# Antibody mutations at a helical surface of a DnaA N-terminal domain

The antibody covers a largely helical surface of its target, a DnaA N-terminal domain-containing protein from Rickettsieae. One side of this surface offers lysines and small or polar side chains, while the other holds an aromatic patch edged with acidic residues.

Target sequence: MNLSKQLSSSSTWYKVRESLIKSDGQAIDKSWFSKLEVINEDSVNKKIFIKTKTEFEDSYIRENYLKDLESSFKAQGFSFELVKFSNFNKI

Starting antibody Fv: VH: QVQLQQSGPRLVRPSQTLSLTCAISGDSISSDDADWSWIRQSPSRGLEWLGRTLLGDTWYNDYAVSVKSRITVNPDTSRNQFTLQLNSVTPEDTALYYCARENIDSSAGPLHAFDYWGQGTLVTVSS VL: QSALTQPASVSGSPGQSITISCTGTSSEVGSLPNVNWYQQHPDKAPKVLLYEVSKRPSGVSSRFSGSKSGNTASLTISGLQAEDQADYHCSSLTRKGYIVFGGGTKLTVL

All structures and outcomes here are model predictions, not laboratory measurements. Numbering is sequential along each chain, and residues without a heavy-chain or light-chain label belong to the target.

At the start, the heavy chain surrounds Lys30, and both chains meet the aromatic patch of Trp32, Phe56, Tyr60 and Tyr65. Each trial mutates the best design so far, called the template, and is compared with it.

## Trial 1: heavy-chain aspartate 32 to glutamine

This mutation is predicted to be neutral. Either side chain only grazes Lys30, so removing the negative charge probably costs little in this template.

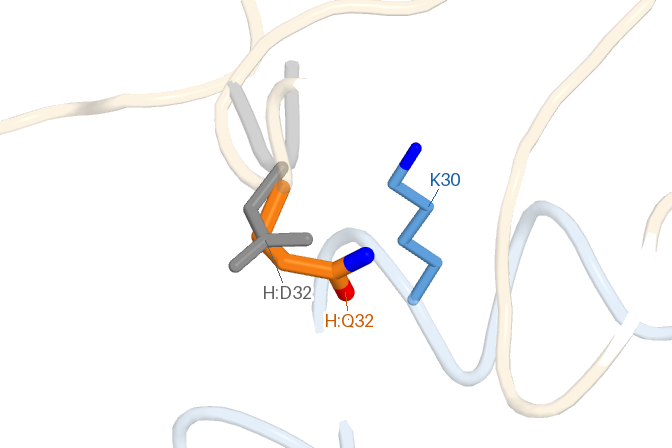
Heavy-chain aspartate 32 to glutamine, with the old side chain in gray, the new one in orange and target Lys30 in blue. The close-ups each come from a single predicted structure, whose polar contacts are dashed; the description keeps to bonds found in a majority of the models.

## Trial 2: heavy-chain leucine 55 to isoleucine

The isoleucine variant ranks level with the template. This position hydrogen-bonds to Lys30 through its backbone, which either residue can supply. A backbone bond from heavy-chain Ser31 to Lys30 disappears without evident cost.

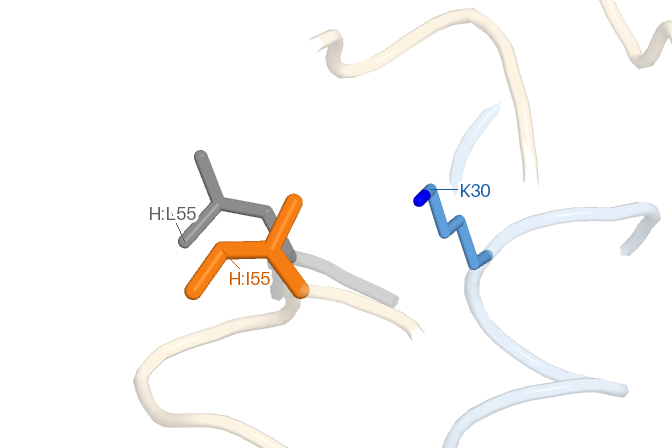
Heavy-chain leucine 55 to isoleucine, beside target Lys30.

## Trial 3: light-chain serine 31 to valine

With valine, computed binding holds steady. Lacking a hydroxyl, it gives up the serine's hydrogen bond to Glu63, which suggests that this bond contributes little.

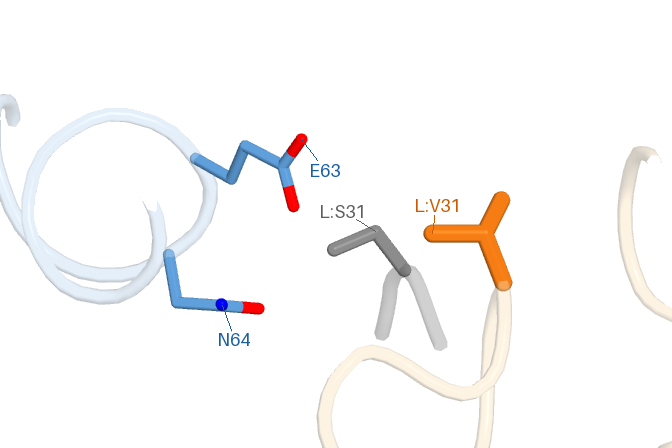
Light-chain serine 31 to valine, with target Glu63 and Asn64.

## Trial 4: heavy-chain isoleucine 104 to tryptophan, light-chain leucine 93 to isoleucine

The pair is predicted to be strongly deleterious. In the template, heavy-chain Ile104 rests against Lys30 and bonds to Lys35 through its backbone, while light-chain Leu93 brushes Trp32 and Tyr60. The mutant cannot be placed reliably on the target, so its contacts are unknown. Tryptophan may be too bulky, but either mutation could be responsible.

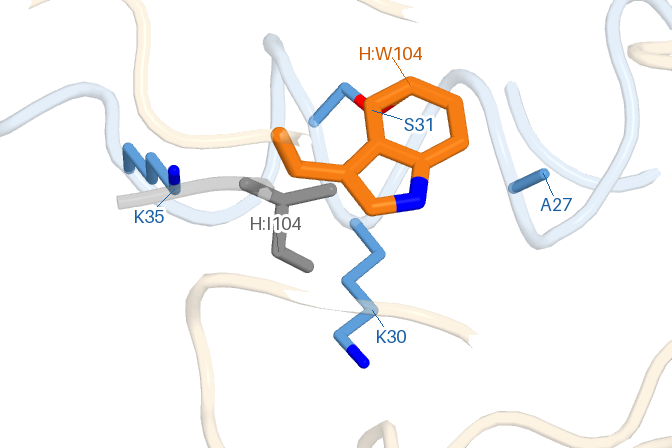
Heavy-chain isoleucine 104 to tryptophan, with target Ala27, Lys30, Ser31 and Lys35.

## Trial 5: heavy-chain glycine 56 to tyrosine

The tyrosine variant ranks far higher and becomes the template. Glycine makes no lasting contact, whereas tyrosine lies against Met1, Gln26, Asp29 and Lys30 and hydrogen-bonds to Arg17 and Asp29. A broad ring tipped with a hydroxyl suits this mixture of nonpolar surface and charged groups.

Nearby, heavy-chain Asp57 gains a salt bridge to Lys5, and heavy-chain Tyr60 switches its hydrogen bond from Gln26 to the Met1 backbone. The wider footprint apparently outweighs some lost contact with Lys30.

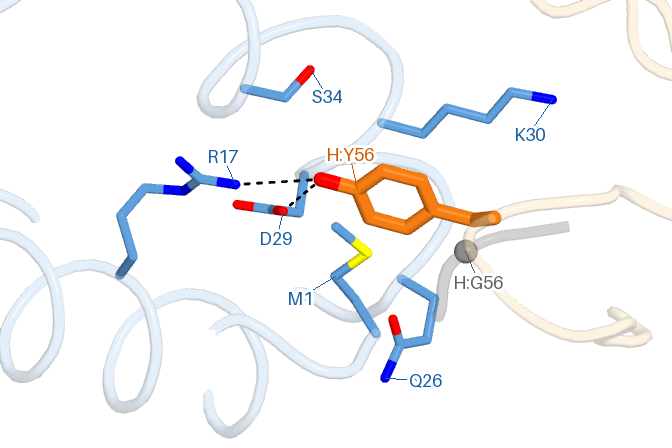
Heavy-chain glycine 56 to tyrosine, among target Met1, Arg17, Gln26, Asp29 and Lys30.

## Trial 6: heavy-chain leucine 55 to histidine, light-chain serine 31 to valine

Together these leave computed binding essentially unchanged. Histidine preserves the backbone bond to Lys30, and valine again drops the bond to Glu63. Heavy-chain Ile104 picks up contact with target Ser31.

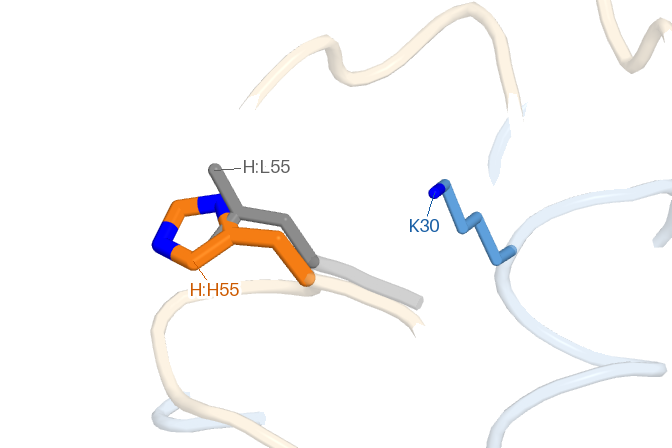
Heavy-chain leucine 55 to histidine, beside target Lys30.

## Trial 7: heavy-chain tyrosine 60 to arginine

Arginine makes a poorer predicted binder. It still leans on Gln26 but loses the bond to the Met1 backbone, and heavy-chain Tyr56 and Asp57 also slip off Met1. A new bond from heavy-chain Asp62 to Gln26 seems insufficient compensation.

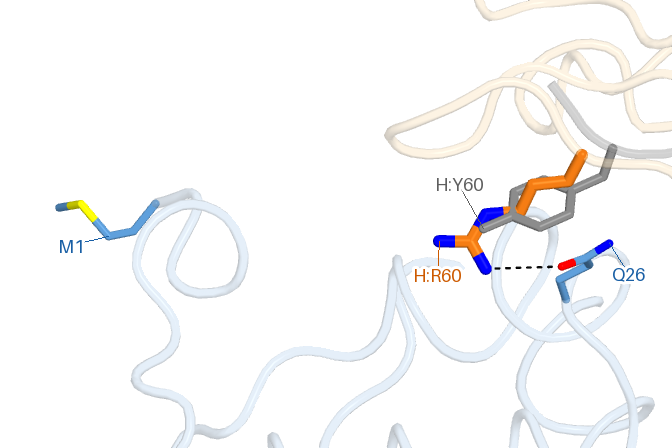
Heavy-chain tyrosine 60 to arginine, with target Met1 and Gln26.

## Trial 8: heavy-chain tyrosine 60 to leucine

Leucine is predicted to diminish binding. It keeps contact with Gln26, but its side chain cannot hydrogen-bond to Met1. Contacts with Lys30 and Trp32 also lapse elsewhere. Both replacements lose the Met1 bond, suggesting that tyrosine's rigidly positioned hydroxyl matters.

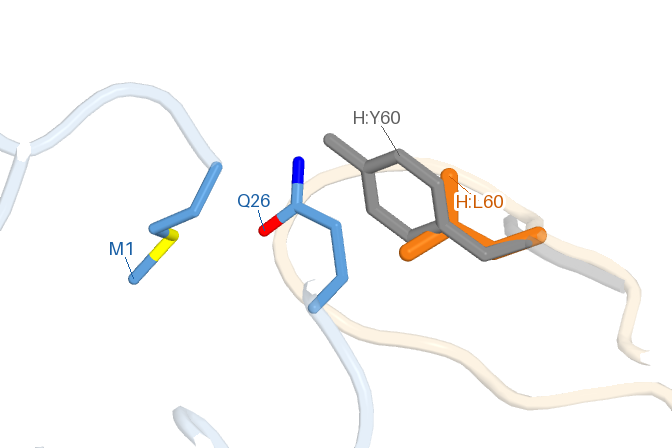
Heavy-chain tyrosine 60 to leucine, with target Met1 and Gln26.

## Trial 9: heavy-chain aspartate 57 to asparagine

Computed binding goes down with asparagine. Aspartate touches Met1, bonds to the Asn2 backbone and forms a salt bridge with Lys5, while its replacement merely rests against Asn2. Because the two are similar in size, the missing charge is the likely cause.

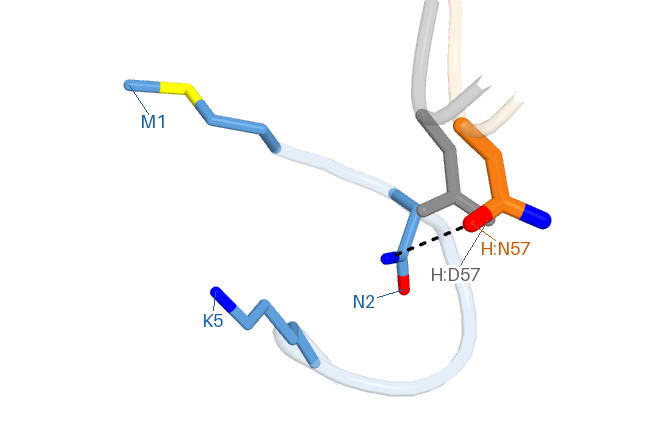
Heavy-chain aspartate 57 to asparagine, with target Met1, Asn2 and Lys5.

## Trial 10: heavy-chain tyrosine 56 to arginine, heavy-chain tyrosine 60 to arginine

The double mutant ranks far lower. Heavy-chain Arg56 forms a salt bridge with Asp29 but brings positive charge close to Arg17, formerly a hydrogen-bond partner. Neither arginine holds Met1. Repulsion plausibly adds to the penalty seen for heavy-chain Arg60 alone.

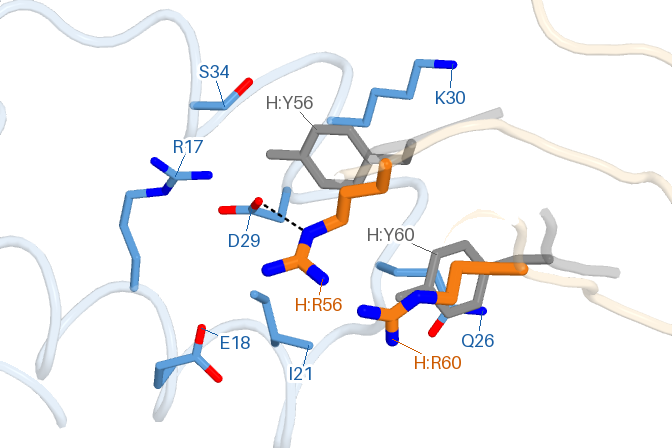
Heavy-chain tyrosines 56 and 60 to arginine, with target Arg17, Ile21, Gln26 and Asp29.

## Trial 11: heavy-chain leucine 55 to isoleucine

On the current template, isoleucine gives a much poorer predicted binder. Its backbone bond to Lys30 survives, but heavy-chain Asp57 loses its hold on Lys5 and its bond to Asn2. Isoleucine branches close to the backbone and may shift the loop. That could explain the neutral result in trial 2, whose template has no Lys5 salt bridge to lose.

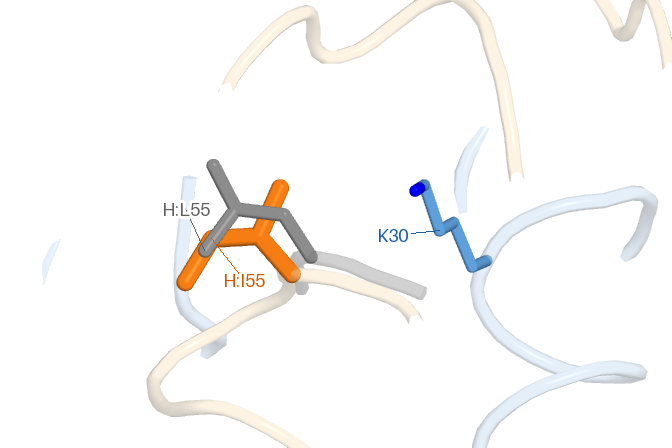
Heavy-chain leucine 55 to isoleucine, beside target Lys30.

## Trial 12: light-chain glutamate 52 to phenylalanine, light-chain threonine 94 to tyrosine

The combination is predicted to be neutral. Phenylalanine extends the glutamate's contact with Phe56 to Trp32 and Tyr60, while tyrosine, like threonine, only skims the target. Light-chain Lys96 loses its links to Ser23 and Asp24, so gains and losses may cancel.

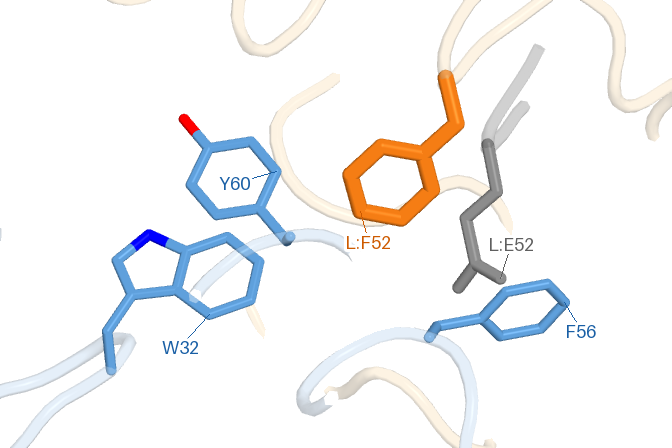
Light-chain glutamate 52 to phenylalanine, with target Trp32, Phe56 and Tyr60.

## Trial 13: heavy-chain aspartate 35 to phenylalanine

Phenylalanine is predicted to boost binding and joins the template. It replaces a salt bridge to Lys30 with packing against Ala27 and Lys30, while heavy-chain Asp32 takes over the bridge. Lysine has a long hydrocarbon stem beneath its charge, and this arrangement probably satisfies both parts.

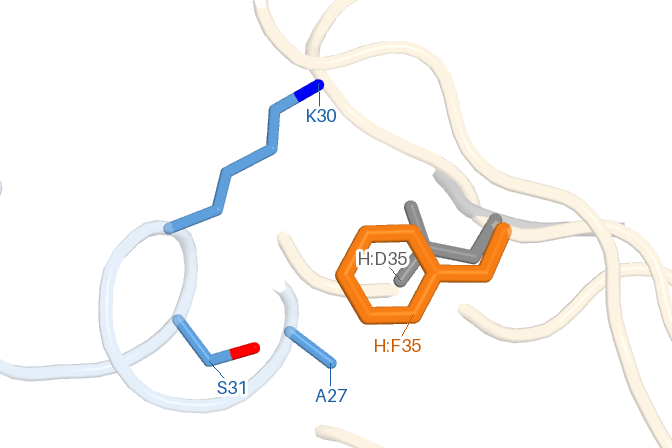
Heavy-chain aspartate 35 to phenylalanine, with target Ala27, Lys30 and Ser31.

## Trial 14: heavy-chain serine 106 to lysine, light-chain serine 31 to glycine

This variant ranks about the same as the template. Lysine turns a hydrogen bond with Glu57 into a salt bridge. Glycine largely releases Glu63, which pairs with light-chain Lys68 instead. Exchanging one polar interaction for another appears to gain little here.

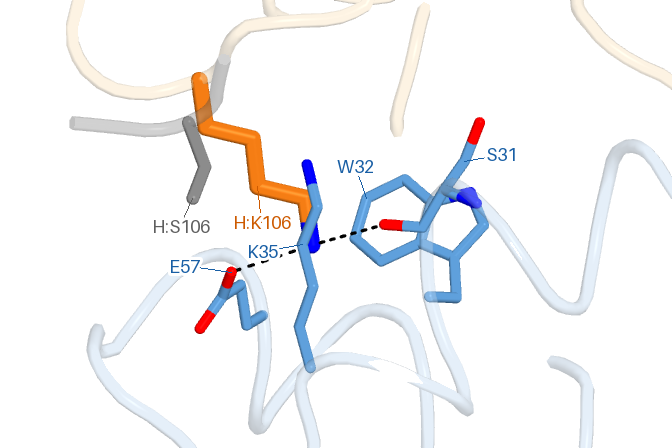
Heavy-chain serine 106 to lysine, with target Ser31, Trp32, Lys35 and Glu57.

## Trial 15: light-chain glutamate 52 to aspartate, light-chain glycine 97 to asparagine

These mutations are predicted to be deleterious together. Aspartate retains contact with Phe56, and asparagine meets Ile28 more fully than glycine and bonds to target Ser31. Light-chain Leu93 comes away from Trp32, but the contacts do not clearly explain the decline.

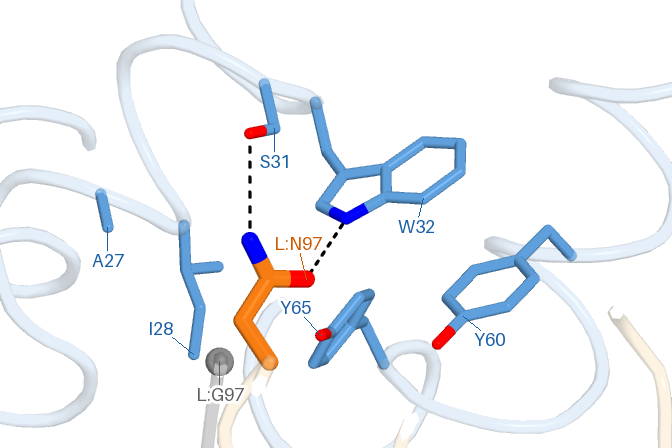
Light-chain glycine 97 to asparagine, with target Ile28, Ser31 and Trp32.

## Trial 16: heavy-chain aspartate 32 to tyrosine, light-chain leucine 93 to isoleucine

Computed binding goes down for this pair. Tyrosine contacts Lys30 but cannot keep the salt bridge, and isoleucine loses the leucine's packing against Trp32. The Lys5 salt bridge and Met1 hydrogen bond also vanish. Light-chain Ile93 features in trial 4 too, but its own effect is not isolated.

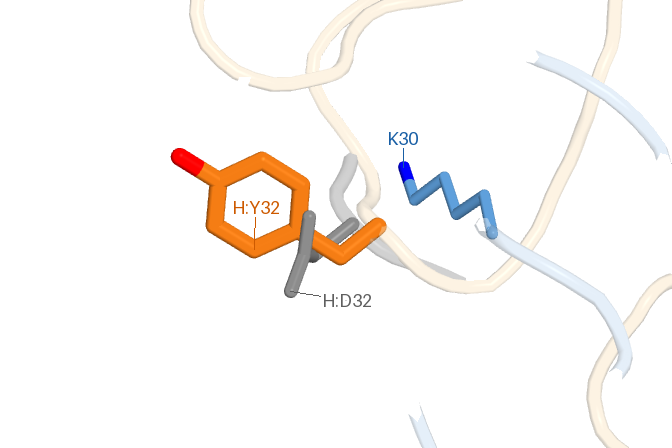
Heavy-chain aspartate 32 to tyrosine, beside target Lys30.

## Trial 17: heavy-chain phenylalanine 35 to tyrosine, light-chain proline 33 to serine

The result is a better predicted binder, and both mutations are kept. Tyrosine stays against Lys30 and adds hydrogen bonds to the Ala27 backbone and target Ser31. Serine preserves proline's contact with Tyr60 while bonding to Glu63 and Asn64. Either new hydroxyl could account for the gain, which comes despite losing the salt bridge from heavy-chain Asp32 to Lys30.

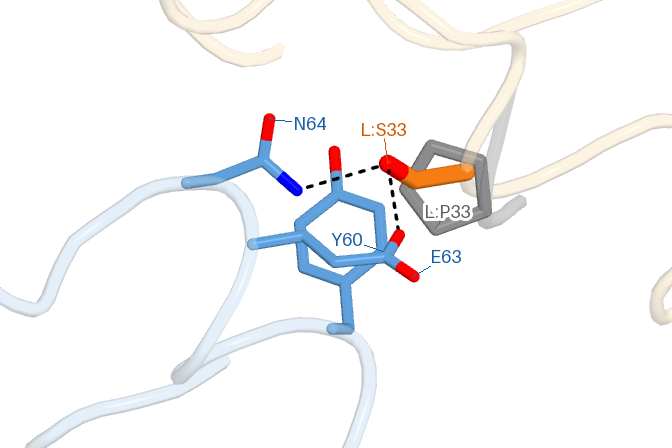
Light-chain proline 33 to serine, with target Tyr60, Glu63 and Asn64.

## The final design

The best design ranks far higher than the start and has a confidently predicted interface. It carries heavy-chain aspartate 35 to tyrosine, heavy-chain glycine 56 to tyrosine and light-chain proline 33 to serine.

Final sequence: VH: QVQLQQSGPRLVRPSQTLSLTCAISGDSISSDDAYWSWIRQSPSRGLEWLGRTLLYDTWYNDYAVSVKSRITVNPDTSRNQFTLQLNSVTPEDTALYYCARENIDSSAGPLHAFDYWGQGTLVTVSS VL: QSALTQPASVSGSPGQSITISCTGTSSEVGSLSNVNWYQQHPDKAPKVLLYEVSKRPSGVSSRFSGSKSGNTASLTISGLQAEDQADYHCSSLTRKGYIVFGGGTKLTVL

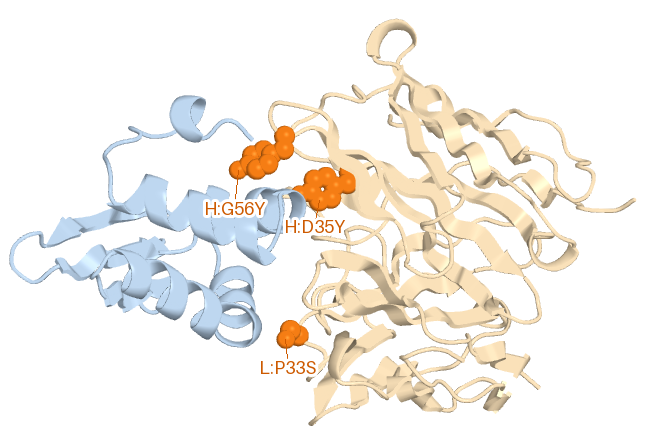
The final complex, with the target in pale blue, the antibody in pale orange and side chains that differ from the start as orange spheres.

## What this target wants from a binder

The predictions favor aromatic side chains around Lys30: tyrosine at heavy-chain position 56, reaching Arg17 and Asp29, and phenylalanine or tyrosine at heavy-chain position 35. At the target's N-terminus, they favor the negative charge of heavy-chain Asp57 and the hydroxyl-bearing ring of heavy-chain Tyr60.

Heavy-chain Ile104 also rests against Lys30, while heavy-chain Leu111 and His112 and light-chain Asn34 and Arg95 cover the aromatic patch, although none is tested alone. A small polar residue at light-chain position 33 appears to suit Glu63 and Asn64, whereas light-chain position 31 tolerates change.

The predictions argue against arginine facing Arg17, isoleucine at heavy-chain position 55 once its loop engages Lys5, and, less certainly, tryptophan at heavy-chain position 104 or isoleucine at light-chain position 93. Above all, they favor added contacts that leave the hold on Met1 and Lys5 intact.